The target is a Roadblock/LC7 domain-containing protein from unclassified Oscillospiraceae: MSIRQFIEENNIAVFVRADLKTCEFEITEGSARLSSRDLLEQLILNGSVEGLKNSIKDQLMPRIWMQGRTKCFVCQPDENCLVALFLDSDLDLKELYLYAKRLDSLLAKVM

The starting binder is a nanobody: QVQLQESGGGLVQAGGSLRLSCAASGNTSIIKTMGWYRQAPGKEREFVAAINRDGDPLYADSVKGRFTISRDNAKNTVYLQMNSLKPEDTAVYYCASISRRYWGQGTQVTVSS

The site runs along a target strand, C23 to E29, where acidic side chains mix with hydrophobic F25 and I27. It extends to a helix carrying I44, L45 and N46, with charged R4, R37 and E50 nearby. Numbering is sequential along each chain, not by an antibody scheme. Every structure and change in binding here is computed rather than measured. Each design is made from the template, the best design so far, and compared with it.

In the binder's CDR2, D56 forms a salt bridge with target R4, and the backbone of Y59 hydrogen-bonds to target R37. After D56N and Y59F, does binding go down?

Result: No, it is predicted to go up, and this becomes the template. N56 gives up the salt bridge but rests on target T28 and hydrogen-bonds to the backbone of E29, while F59 keeps the backbone bond. A neutral amide may suit this acidic strand, though neither swap is tested alone.

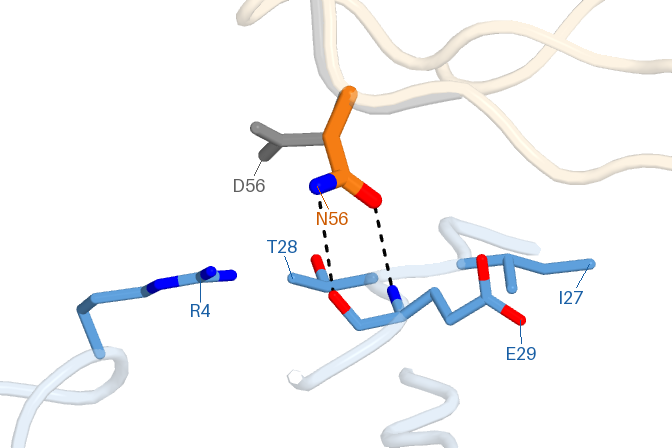
D56N beside target R4, I27, T28 and E29, with the old side chain gray, the new one orange and the target's residues blue. Only one of the repeated predictions is pictured each time, with dashes for its possible hydrogen bonds; only those that persist from model to model count as bonds in the text.

I30, in CDR1, lies against target T22. Does I30S give better affinity than the template has?

Result: No, predicted affinity is poorer. Serine still reaches T22, but binder T33 and Y102 lose their packing on target I27 and E24. The larger isoleucine may help seat its neighbours.

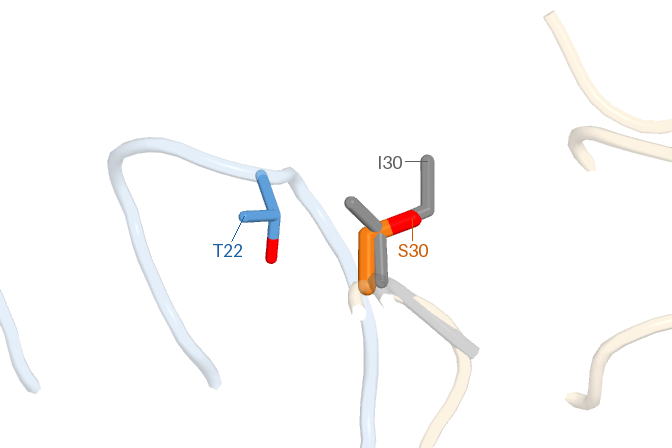
I30S beside target T22.

Take I30S again, now with I98L in CDR3, where the isoleucine sits on target F25 and I27. How is the favourability of binding affected?

Result: It falls sharply in the prediction. L98 keeps both hydrophobic partners, but S30 leaves T22 and only grazes target E24, which binder Y102 no longer packs against. Leucine may aggravate the cost of I30S, though its own contacts do not show why.

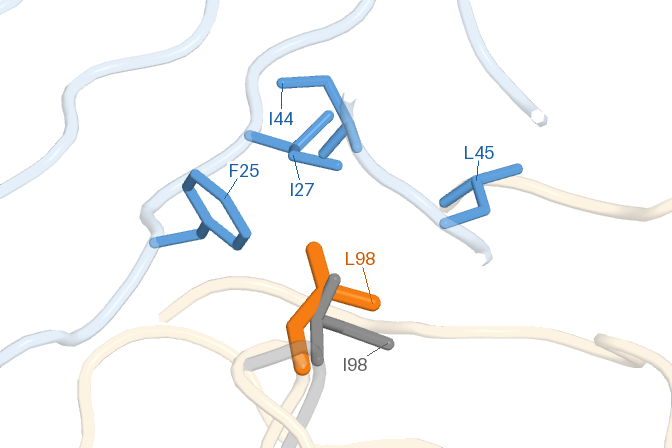
I98L beside target F25, I27, I44 and L45.

S97, in CDR3, hydrogen-bonds to target E24 in the template. If S97Y accompanies I98L, next door on target F25 and I27, does binding weaken?

Result: Yes, greatly, according to the prediction. The binder cannot be placed reliably, so there are no new contacts to read and this pair alone cannot show which swap is responsible.

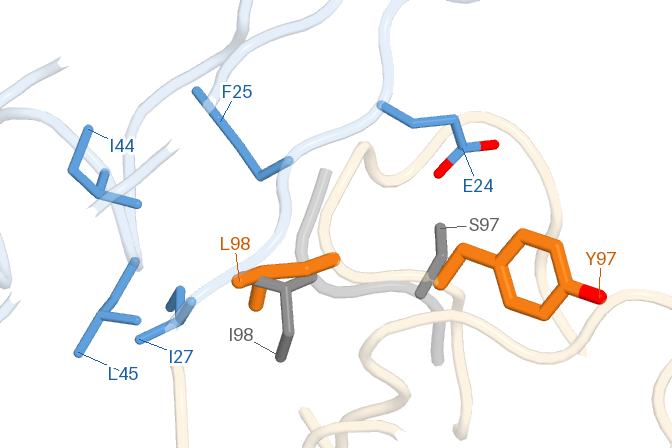
S97Y and I98L beside target E24, F25, I27, I44 and L45.

N52, in CDR2, hydrogen-bonds to target T28 and the backbone of I27. R100, in CDR3, leans on target N46 and bonds to the backbone of L45, N46 and G47. Do N52W and R100L improve affinity?

Result: No, computed affinity is far poorer, and the binding arrangement is uncertain. Both swaps put hydrophobic groups where polar ones met the target's backbone, so either could be costly.

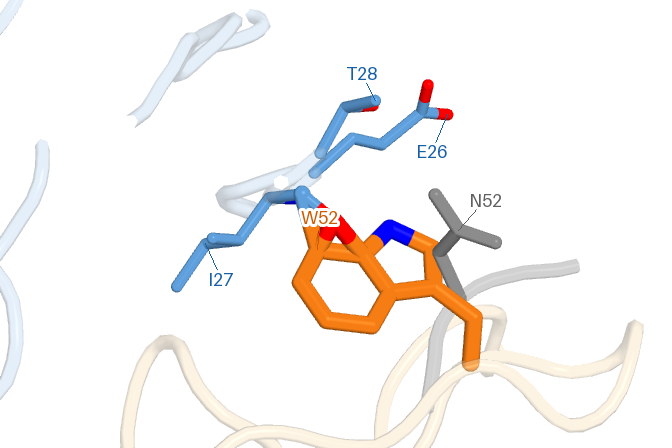
N52W beside target E26, I27 and T28.

S99, in CDR3, both touches and hydrogen-bonds to target E24, while I30 covers target T22. What do I30G and S99L do to the favourability of binding?

Result: It is predicted to drop steeply, with no dependable model of the complex. Glycine removes a packing side chain and leucine removes a hydroxyl, and both losses may matter.

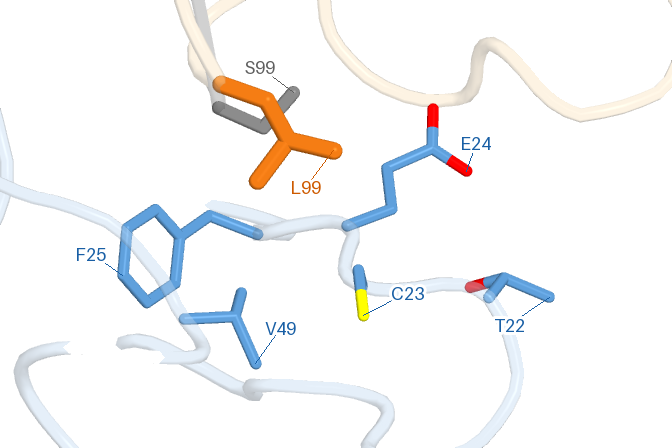
S99L beside target T22, C23, E24, F25 and V49.

Consider S97Y by itself, replacing the serine that bonds to target E24. Does binding go down?

Result: Yes, predicted binding falls a long way, again without a reliable placement. This swap is therefore enough to account for the earlier loss alongside I98L. The ring probably does not fit where the small hydroxyl does.

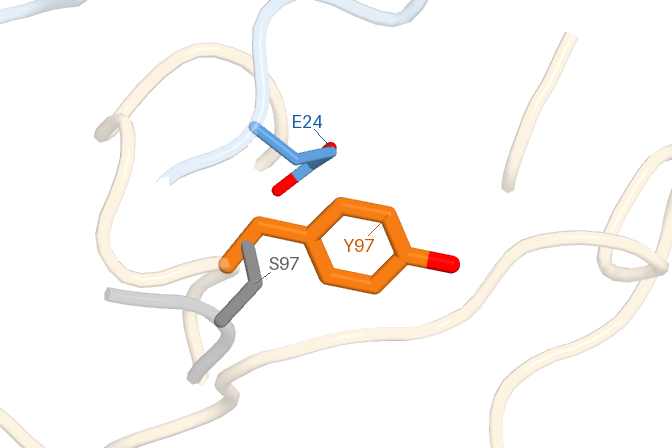
S97Y beside target E24.

S99K puts a positive charge in place of the other serine bonded to target E24. Is affinity better?

Result: No, it is expected to be much poorer, and the model settles on no convincing complex. Lysine could complement glutamate in principle, but a short side chain seems to matter more here than opposite charge.

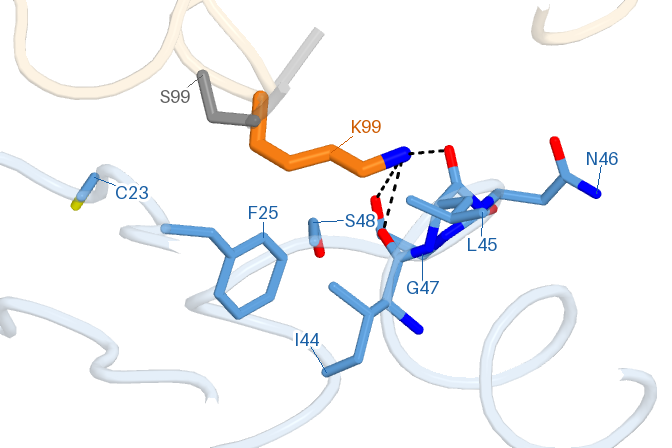
S99K beside target C23, F25 and I44 through S48.

Now pair S99L with R100S, changing the residues that hold target E24 and the backbone from L45 to G47. How does the favourability of binding respond?

Result: The computed value drops heavily, and the binder's position is unresolved. Leucine cannot make serine's side-chain hydrogen bond, and serine lacks arginine's reach, so both attachments are probably lost.

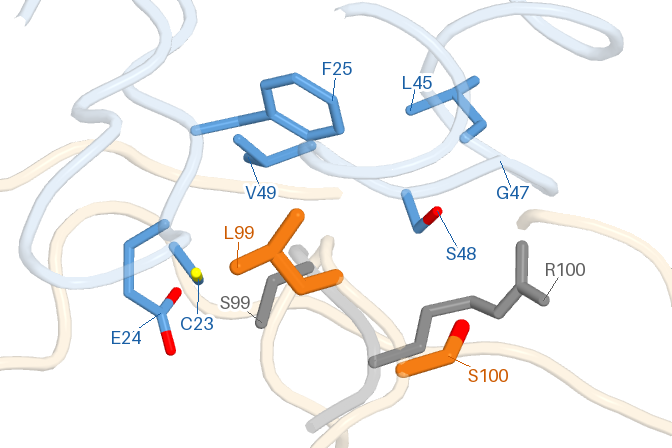
S99L and R100S beside target C23, E24, F25, L45 and G47 through V49.

T33, in CDR1, packs against target I27 and hydrogen-bonds to its backbone, while I98 covers target F25 and I27. After T33S and I98L, does binding decline?

Result: No, it is predicted to rise, giving a new template. S33 keeps the bond to I27 and adds a backbone-to-backbone bond with target F25, and L98 retains its partners. Binder N52 now touches target E26, as does R53 through a backbone hydrogen bond. Losing threonine's methyl may let the loops approach the strand, but the credit belongs to the pair.

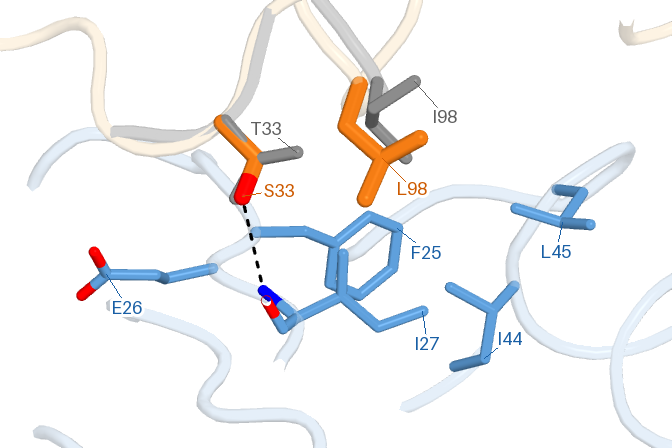
T33S and I98L beside target F25, E26, I27, I44 and L45.

I31, in CDR1, only brushes target E24. Does I31L give better affinity?

Result: Yes, predicted affinity improves, and the swap joins the template. L31 has no consistent contact with the target, yet binder K32 gains packing on target E24, and R53 on E26. The benefit seems indirect, perhaps through the shape of the loop.

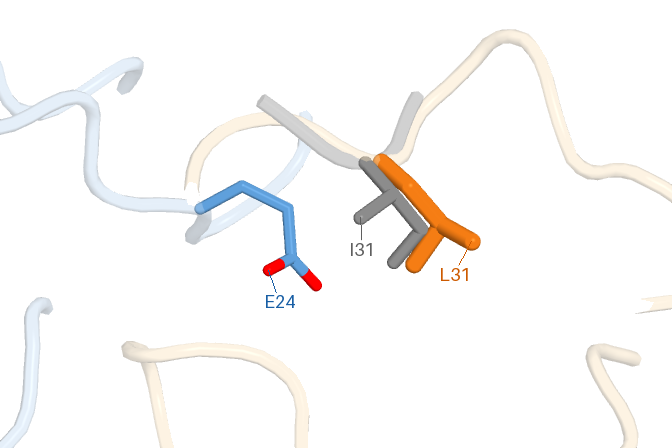
I31L near target E24.

R101, in CDR3, rests on target C23 and forms a salt bridge with E50, while F59 bonds to target R37 through its backbone. How do F59D and R101Y affect the favourability of binding?

Result: It goes down in the prediction, so the template stands. D59 keeps the backbone bond, but Y101 loses both partners and merely skims target E24. Binder S99 gains a bond to the backbone of target C23. The missing salt bridge is a plausible cause, though F59D may contribute.

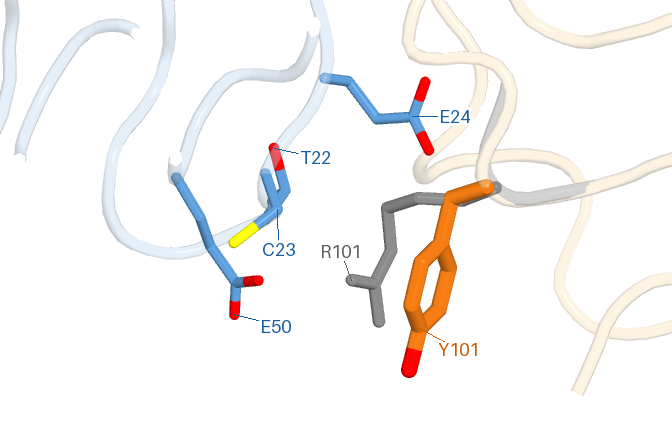
R101Y beside target T22, C23, E24 and E50.

S33 now hydrogen-bonds to target F25, E26 and I27, and R100 still holds the target backbone from L45 to G47. Do S33L and R100K weaken binding?

Result: Yes, a large loss is predicted, with no trustworthy arrangement of the chains. Leucine may crowd the strand, and lysine keeps the charge but lacks arginine's broad hydrogen-bonding head. Either could explain it.

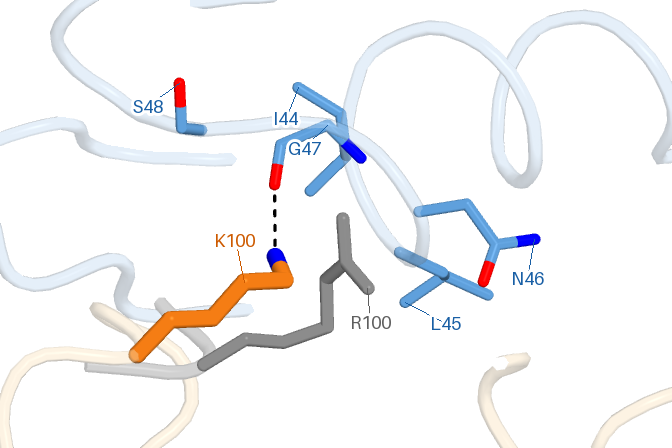
R100K beside target I44 through S48.

F59Y restores the original residue at the backbone bond to target R37, and S99Y replaces the serine on target E24. Does affinity improve?

Result: No, modelled affinity is far poorer, and the complex is ill defined. Since the starting binder accommodates Y59, suspicion falls on the bulk of Y99.

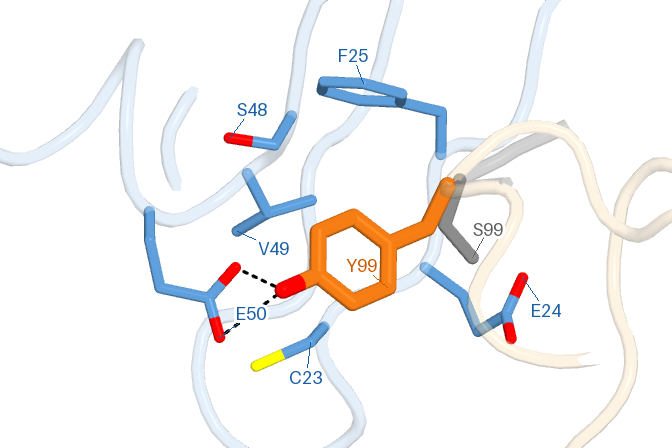
S99Y beside target C23, E24, F25 and S48 through E50.

Return to S99L and R100S on the current template, where the old residues still hold target E24 and L45 to G47. What happens to the favourability of binding?

Result: It is predicted to fall steeply. This time the contacts can be read: L99 leaves E24 for target F25, I44, G47, S48 and V49, while S100 makes no lasting contact. Binder R101 trades its salt bridge with target E50 for a bond to the backbone of T22, and S33 packs on target E26. The added packing apparently cannot repay the lost polar bonds.

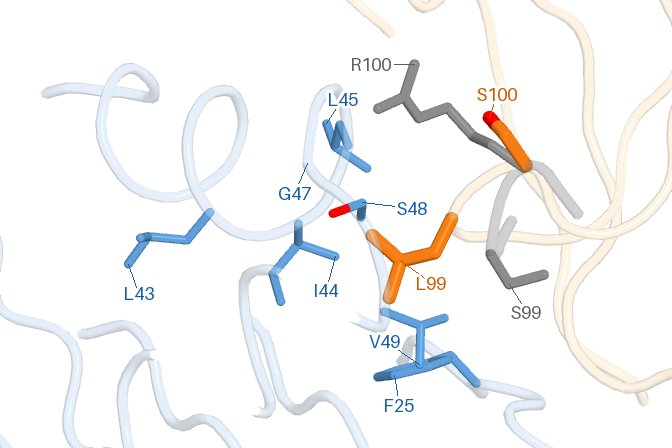
S99L and R100S beside target F25, L43, I44, L45 and G47 through V49.

K32, in CDR1, lies across target D19, E24, F25 and E26, and the backbone of F59 meets target R37. After K32P and F59D, does binding go down?

Result: Yes, the predicted loss is large. D59 keeps its bond, but P32 touches only E24. Although binder S33 gains packing on target E26, I30, Y37 and N52 lose theirs on target T22, L45 and E26, respectively. Proline may distort the loop while removing a positive charge from an acidic patch, but F59D is never tested alone.

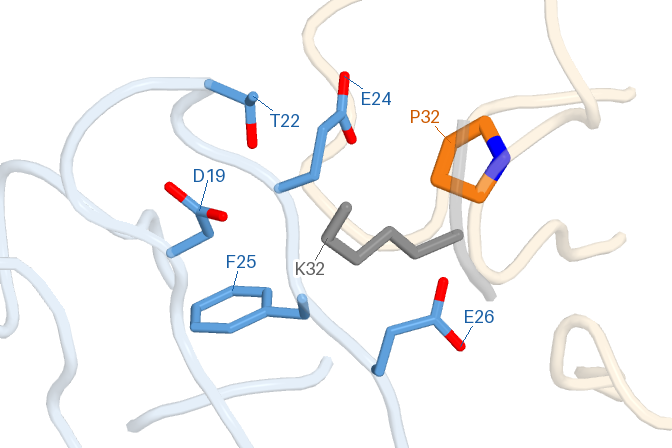
K32P beside target D19, T22, E24, F25 and E26.

The best design carries I31L, T33S, D56N, Y59F and I98L. It has a confidently modelled interface and is predicted to bind far better than the starting binder: QVQLQESGGGLVQAGGSLRLSCAASGNTSILKSMGWYRQAPGKEREFVAAINRDGNPLFADSVKGRFTISRDNAKNTVYLQMNSLKPEDTAVYYCASLSRRYWGQGTQVTVSS

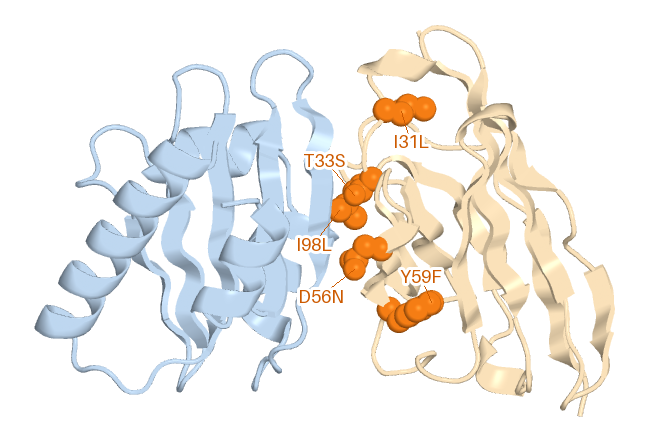
The final complex, with the target pale blue, the binder pale orange and the side chains that differ from the start as orange spheres.

What does this target want from a binder? The predictions favour close hydrogen bonding along its strand, with small serines at binder positions 97 and 99 near target E24, and S33, N52 and N56 following F25 to E29. They favour positive side chains facing its acidic ones: K32 across D19, E24 and E26, R53 at E26, and R101 at E50. Binder R100 supplies the reach to bond with the target backbone from L45 to G47.

Hydrophobic contact comes from binder I30 on target T22, L98 on F25 and I27, and Y37, F47 and L58 around L45. Leucine is also preferred at binder position 31, apparently for its effect on neighbours.

The clearest things to avoid are serine at binder position 30, tyrosine at 97 and long or bulky side chains at 99. Every design that replaces K32, N52, R100 or R101, or puts leucine at 33, is also predicted to bind worse, although those warnings rest on paired swaps.